# Mutating a minibinder against a bacterial VOC family protein

The target, a bacterial protein of the VOC family: MSDAINPVDWFEIPVNDIARATAFYQRALGVKLKPMEQGPMKMAWFTGQPGGSGANGMLVQGPGRTPSKTGTLVYFTVPEIDAALASVERAGGKVVLPKASGDYGSIAHFEDSDGNLVALHQPPK

The starting binder, 80 residues long: HLTLEEILEEAEDMARNAYEAMREEYGDYFEEEYEEEEDEDSEEGRRRRRRRRRFRRQIRIMLTPMGATYVDALLIQNQQ

The site combined strands and loops of the target. The strands presented a largely nonpolar surface, including Met36, Met41, Met43, Trp45 and Met58, with polar Glu12 and Gln38 alongside. The loops supplied Trp10, Lys32, Pro40, Pro50, Gly51 and Pro63. The binder met this surface mainly with its first and third helices.

Nothing here was measured: all structures and effects are predictions. Each mutant was made from, and compared with, the best design so far, called the parent.

## 1. Met22→Trp

Met22→Trp was predicted to be unfavorable for binding. Methionine at this position in helix 1 rested against the target's Trp45, and tryptophan did too. However, the binder's Glu25 and Tyr26 lost touch with that ring as its Ala21 gained contact, and its Met66 left the target's Met36. The rigid indole may have crowded neighbors that flexible methionine accommodated. The starting design remained the parent.

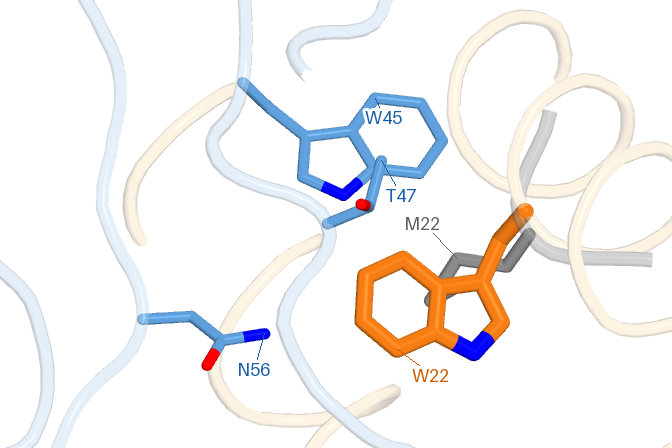
Met22→Trp near the target's Trp45 and Thr47, with the old side chain in gray, the new one in orange and target residues in blue. Dashes in these pictures mark polar contacts in a single prediction; the text goes by what most predictions agree on, which may be fewer bonds.

## 2. Phe55→Leu

The Phe55→Leu mutant was predicted to bind about as strongly as the parent. Leucine took over the contact from helix 3 to the target's Pro50, suggesting that an aliphatic side chain could cover this proline as well as an aromatic one. Elsewhere, the binder's Glu25 lost its salt bridge to the target's Lys34. The mutation was not kept.

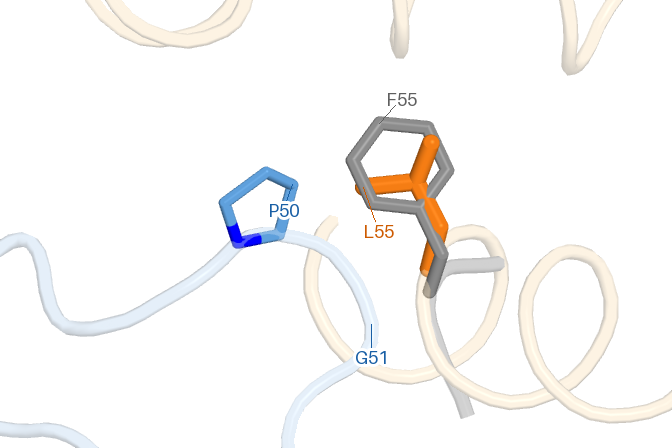
Phe55→Leu beside the target's Pro50 and Gly51.

## 3. Asn17→Leu

For Asn17→Leu, the computed verdict was little change in binding. Asparagine in helix 1 had hydrogen-bonded to the target's Gln38, whereas leucine only grazed target residues Met36, Glu37 and Gln38. That bond apparently contributed little, or the faint nonpolar contact made up for it. The parent was retained.

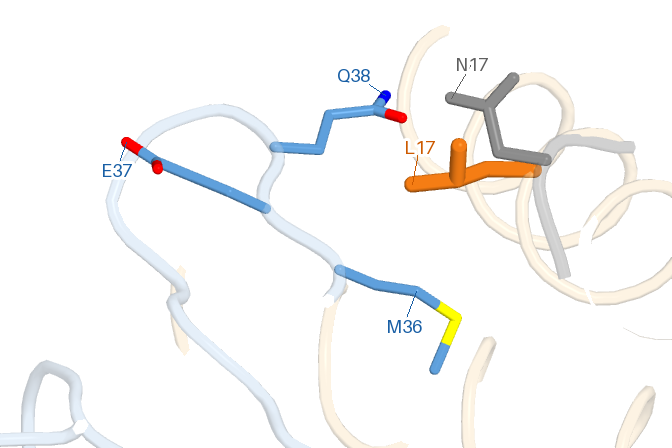
Asn17→Leu alongside the target's Met36, Glu37 and Gln38.

## 4. Asn17→Arg and Ala73→Gln

Together, Asn17→Arg and Ala73→Gln boosted predicted affinity. Arginine preserved the hydrogen bond to the target's Gln38 and also reached the backbone of its Glu37. In helix 3, glutamine kept alanine's contacts with the target's Met41 and Pro63 and extended to Gly62. Nearby binder residues shifted, with Met14 and Thr69 both settling against the target's Met41.

Longer polar side chains plausibly suited these positions because they could reach more of the target while remaining comfortable in water. Neither mutation was tested alone, and both entered the new parent.

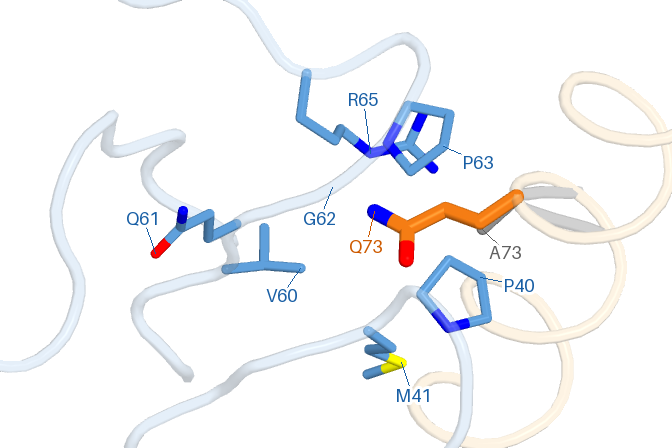
Ala73→Gln near the target's Met41, Gly62 and Pro63.

## 5. Met22→Tyr

Introducing Met22→Tyr lowered predicted binding. Tyrosine retained the contact with the target's Trp45, and also touched Thr47 and hydrogen-bonded to its backbone. Farther along helix 1, though, Glu10 lost a hydrogen bond to the target's Gln38, Met14 left the target's Met41, and Glu24 lost its salt bridge to the target's Lys34. As with tryptophan, a bulky ring seemed to unsettle the helix's fit, outweighing local gains. Met22 stayed.

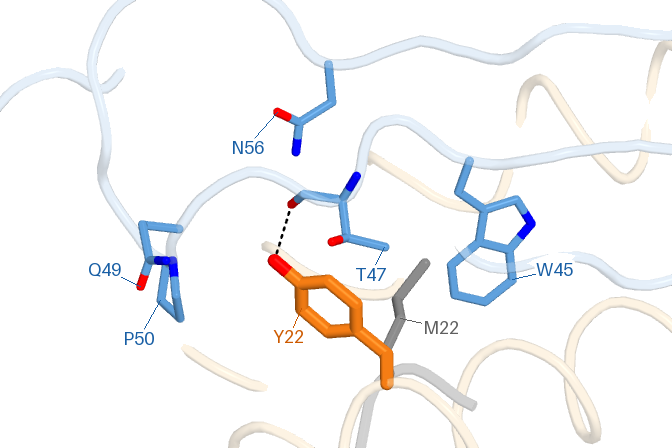
Met22→Tyr beside the target's Trp45 and Thr47.

## 6. Arg51→Trp and Arg54→Phe

Arg51→Trp with Arg54→Phe was strongly unfavorable for predicted binding. In the parent, both helix 3 arginines lay against the target's Gly51, and Arg54 hydrogen-bonded to its backbone and touched Ser53. The mutant could not be placed reliably on the target, so its contacts were unknown. A glycine-rich loop exposes backbone carbonyls, which probably suit arginine better than large aromatic groups. The pair was discarded.

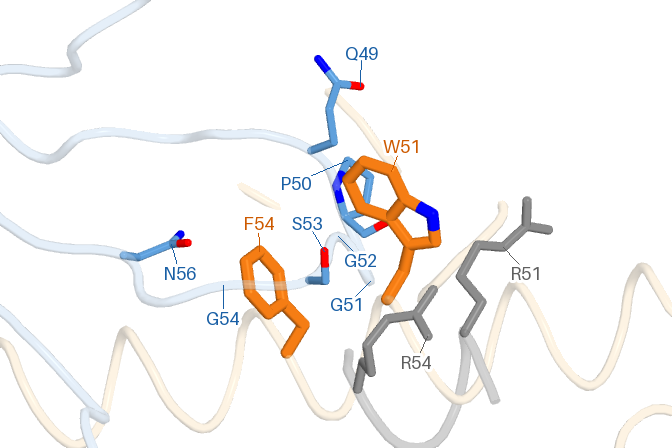
Arg51→Trp and Arg54→Phe, overlaid on the parent's pose, by the target loop from Gln49 to Gly54.

## 7. Ala18→Asp

The Ala18→Asp mutant was predicted to bind far more weakly than the parent. Alanine in helix 1 had only brushed the target's Met36, and with aspartate no dependable complex emerged. A likely explanation is that a carboxylate was forced against a nonpolar surface, shedding water without finding a partner. A residue with little contact can still be hard to replace. Ala18 was kept.

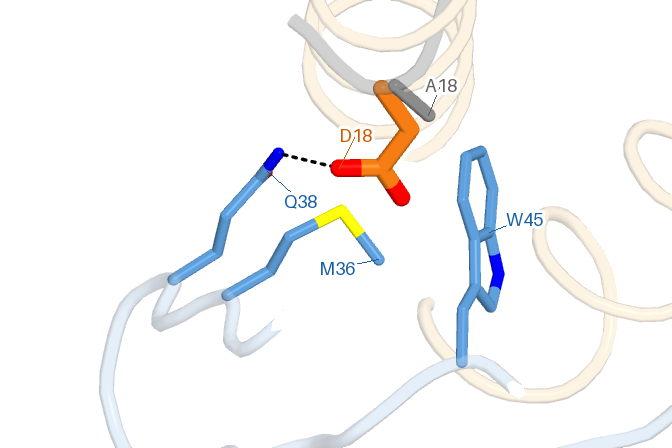
Ala18→Asp facing the target's Met36, Gln38 and Trp45.

## 8. Met14→Pro and Gln77→Leu

With Met14→Pro and Gln77→Leu, the computed verdict was severe impairment of binding. Met14 had nestled among the target's Met36, Gln38, Met41 and Met43, while Gln77, near the end of helix 3, touched the target's Pro40. The mutant's position on the target was uncertain. Proline was the likelier culprit, since it lacks the backbone NH needed within a helix, but the pair did not separate the effects. The parent was unchanged.

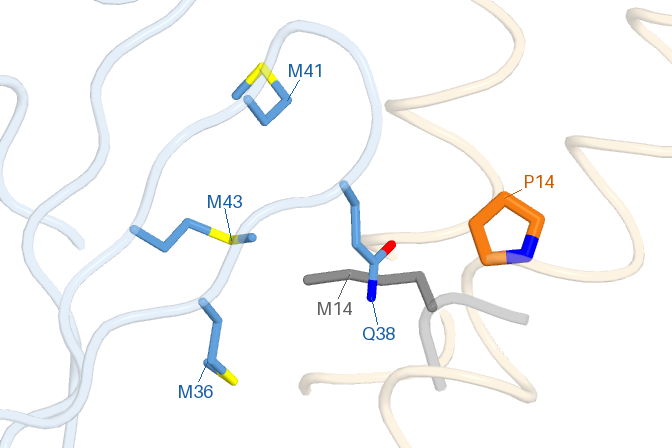
Met14→Pro near the target's Met36, Gln38, Met41 and Met43.

## 9. Tyr26→Glu and Gln73→Asn

The Tyr26→Glu and Gln73→Asn mutations badly compromised predicted affinity, leaving no trustworthy model of the complex. Tyr26 in helix 1 had covered the target's Trp45 and Pro50 and hydrogen-bonded to the backbone of Thr47. Glutamate would put a charge in that largely nonpolar space. Asparagine might have shortened the reach toward the target's Gly62, but the starting design had managed with alanine at 73, so suspicion fell mainly on the loss of tyrosine. Neither mutation was kept.

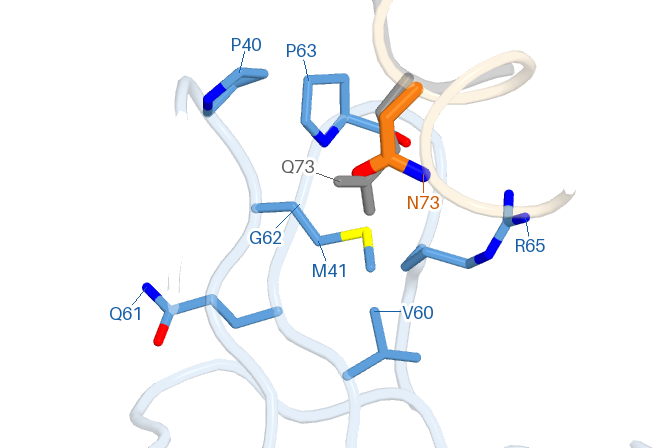
Gln73→Asn near the target's Met41, Gly62 and Pro63.

## 10. Glu25→Tyr and Gln77→Leu

Introducing Glu25→Tyr and Gln77→Leu raised predicted binding. Glu25 in helix 1 had formed salt bridges with the target's Lys32 and Lys34. Tyrosine instead lay against those lysines and Thr47, giving up contact with Trp45. Leu77 kept the contact with the target's Pro40 and added Pro63.

Lysine stems and proline rings both offer hydrocarbon surface, and covering it may have been worth more than exposed salt bridges. The individual contributions were unresolved, but Leu77 was evidently tolerable, pointing further toward Pro14 as the problem in mutant 8. This mutant became the parent.

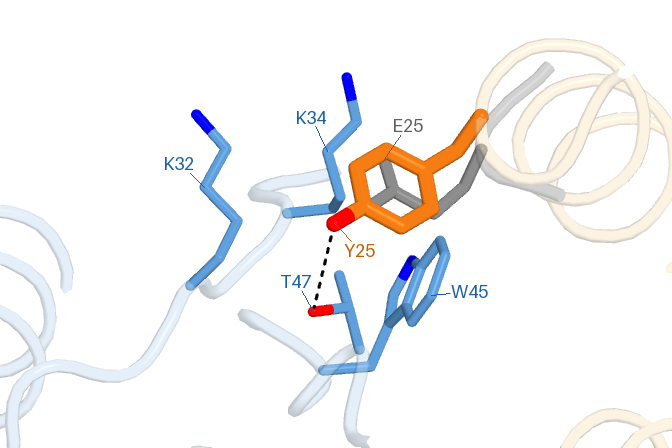
Glu25→Tyr beside the target's Lys32, Lys34 and Thr47.

## 11. Arg51→Leu and Phe55→Asn

Arg51→Leu with Phe55→Asn was predicted to be highly unfavorable for binding. Leucine lost arginine's hydrogen bond to the backbone of the target's Pro50 and scarcely reached the loop. Asn55 still touched Pro50 and bonded to the backbone of the target's Gly51, but the binder's Gln58 lost its own bond there. Helix 3 had seemingly given up both a polar anchor and a good nonpolar cover for the proline. The pair was dropped.

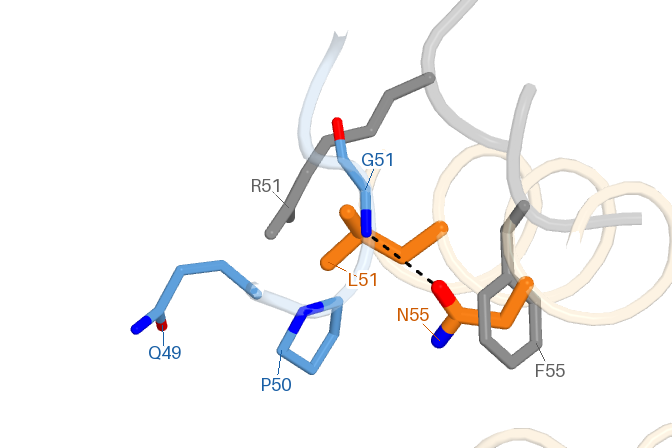
Arg51→Leu and Phe55→Asn next to the target's Gln49, Pro50 and Gly51.

## 12. Pro65→Ala

The Pro65→Ala mutant was predicted to bind more strongly than the parent. Both residues touched the target's Trp10. Nearby, the target's Arg65 exchanged a hydrogen bond with the binder's Thr69 for a salt bridge with the binder's Asp72. These modest changes did not clearly explain the gain. More plausibly, alanine restored backbone hydrogen bonding within helix 3 while remaining small enough to fit against the tryptophan. Ala65 was carried forward.

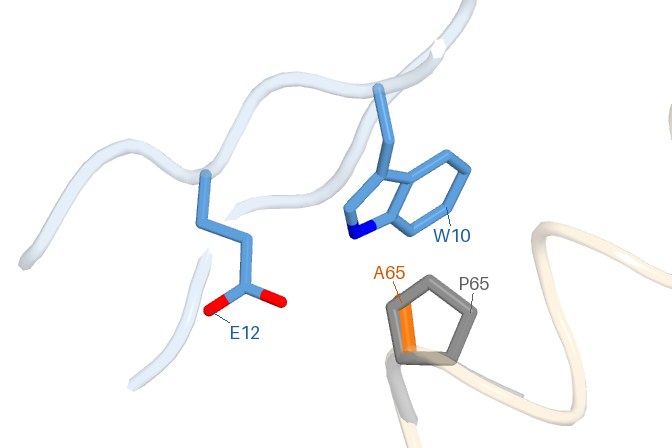
Pro65→Ala near the target's Trp10 and Glu12.

## 13. Met14→Val and Thr69→Ser

For Met14→Val with Thr69→Ser, the computed verdict was essentially unchanged binding. Valine still touched the target's Gln38 but no longer Met36. In helix 3, serine preserved threonine's hydrogen bond to the target's Glu12 while losing contact with Met41 and Met58. Some packing thus appeared dispensable, or was offset by new contacts, such as the binder's Tyr26 with the target's Trp45. The parent was retained.

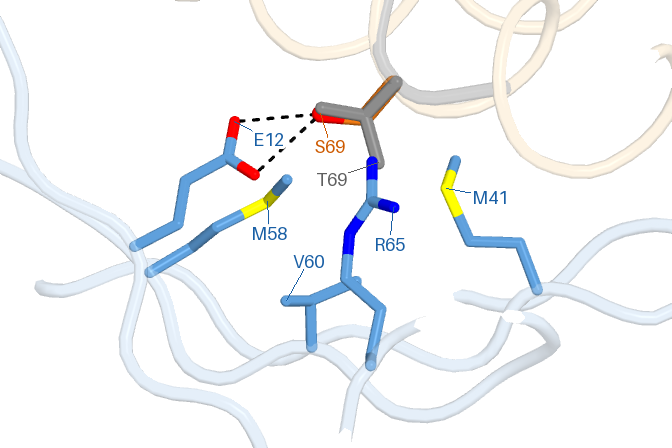
Thr69→Ser near the target's Glu12, Met41 and Met58.

## 14. Glu10→Lys and Gln73→Tyr

The Glu10→Lys and Gln73→Tyr mutations compromised predicted affinity. Glu10 in helix 1 had hydrogen-bonded to the target's Gln38. Lysine, whose side chain cannot accept hydrogen bonds, made only glancing contact, and the binder's Asp13 lost its bond to Gln38 too. Tyr73 traded the target's Gly62 for Pro40, while the neighboring Asp72 lost its salt bridge to the target's Arg65. Either disturbance could have been responsible, and neither mutation was kept.

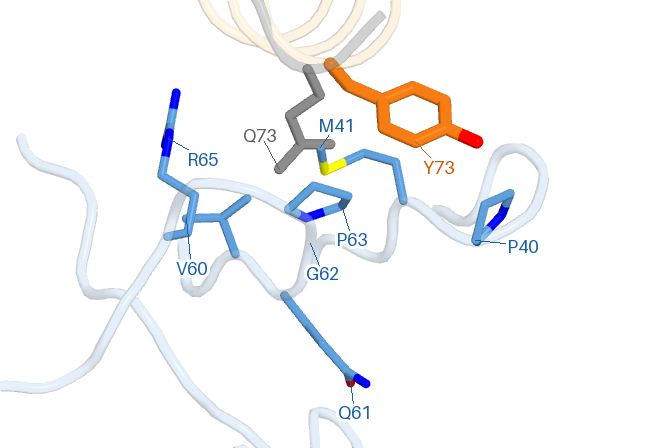
Gln73→Tyr near the target's Pro40, Met41 and Pro63.

## 15. Glu37→Asp and Ile61→Thr

Introducing Glu37→Asp and Ile61→Thr left predicted binding about intact. The binder's position 37, in helix 2, made no lasting contact with the target as either acid. In helix 3, threonine rested against the target's Asp9 as isoleucine had, suggesting that this contact did not require a fully nonpolar side chain. The parent stayed in place.

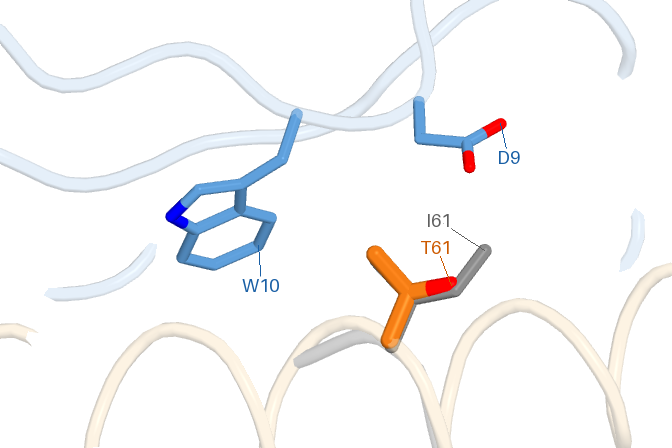
Ile61→Thr beside the target's Asp9 and Trp10.

## 16. Phe55→Met and Met62→Ile

Phe55→Met with Met62→Ile was unfavorable for predicted binding. Met55 maintained the contact with the target's Pro50. Met62, in helix 3, had spanned the target's Trp10 and Trp45, whereas the shorter, branched isoleucine reached only Trp10. Since leucine had been tolerated at 55, the lost span was the more plausible cause, although it was not tested alone. The pair was not adopted.

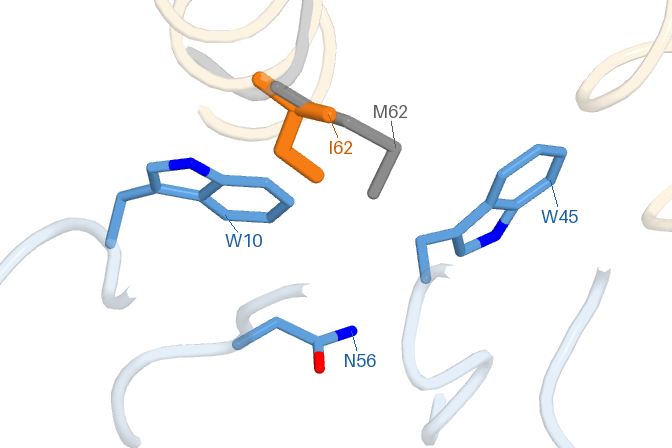
Met62→Ile near the target's Trp10 and Trp45.

## The resulting design

The best design was mutant 12, carrying Asn17→Arg, Glu25→Tyr, Pro65→Ala, Ala73→Gln and Gln77→Leu. It was predicted to bind far better than the starting design, with a confidently modelled interface.

Its sequence: HLTLEEILEEAEDMARRAYEAMREYYGDYFEEEYEEEEDEDSEEGRRRRRRRRRFRRQIRIMLTAMGATYVDQLLILNQQ

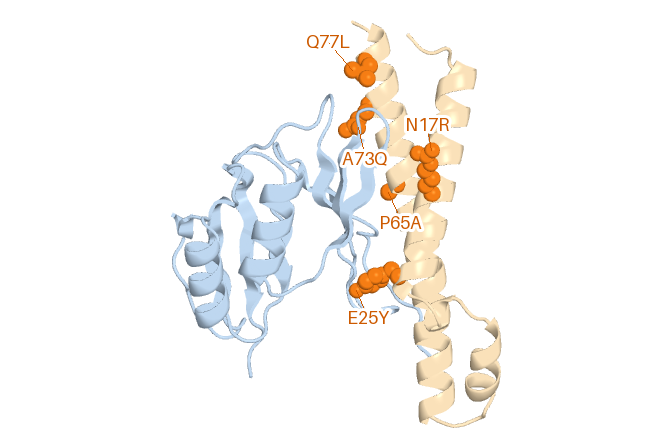
The whole final complex, with the target in pale blue, the binder in pale orange and side chains that differ from the start as orange spheres.

## What this target wants from a binder

Over the target's Trp10, Trp45 and Met36, the predictions favored flexible or small nonpolar side chains: methionine at binder positions 22 and 62, and alanine at 18 and 65. Met66, Thr69 and Tyr70 covered the adjoining target methionines.

At the target's Pro50–Gly51 loop, the favored designs combined nonpolar cover, from the binder's Tyr26 and a phenylalanine or leucine at 55, with backbone hydrogen bonds from its Arg51, Arg54 and Gln58. They also surrounded the target's Gln38 with polar partners at binder positions 10, 13 and 17, and offered its Glu12 a hydroxyl at 69. Arg17 with Gln73, and Tyr25 with Leu77, were each favored as pairs, extending the reach along the target's edges and covering its lysine and proline surfaces.

The predictions argued against large aromatic rings at 22, a carboxylate at 18 and proline within the binding helices. Less certainly, because the evidence came from paired mutations, they also disfavored a charge at 26, isoleucine at 62 and nonpolar replacements for the loop-binding arginines.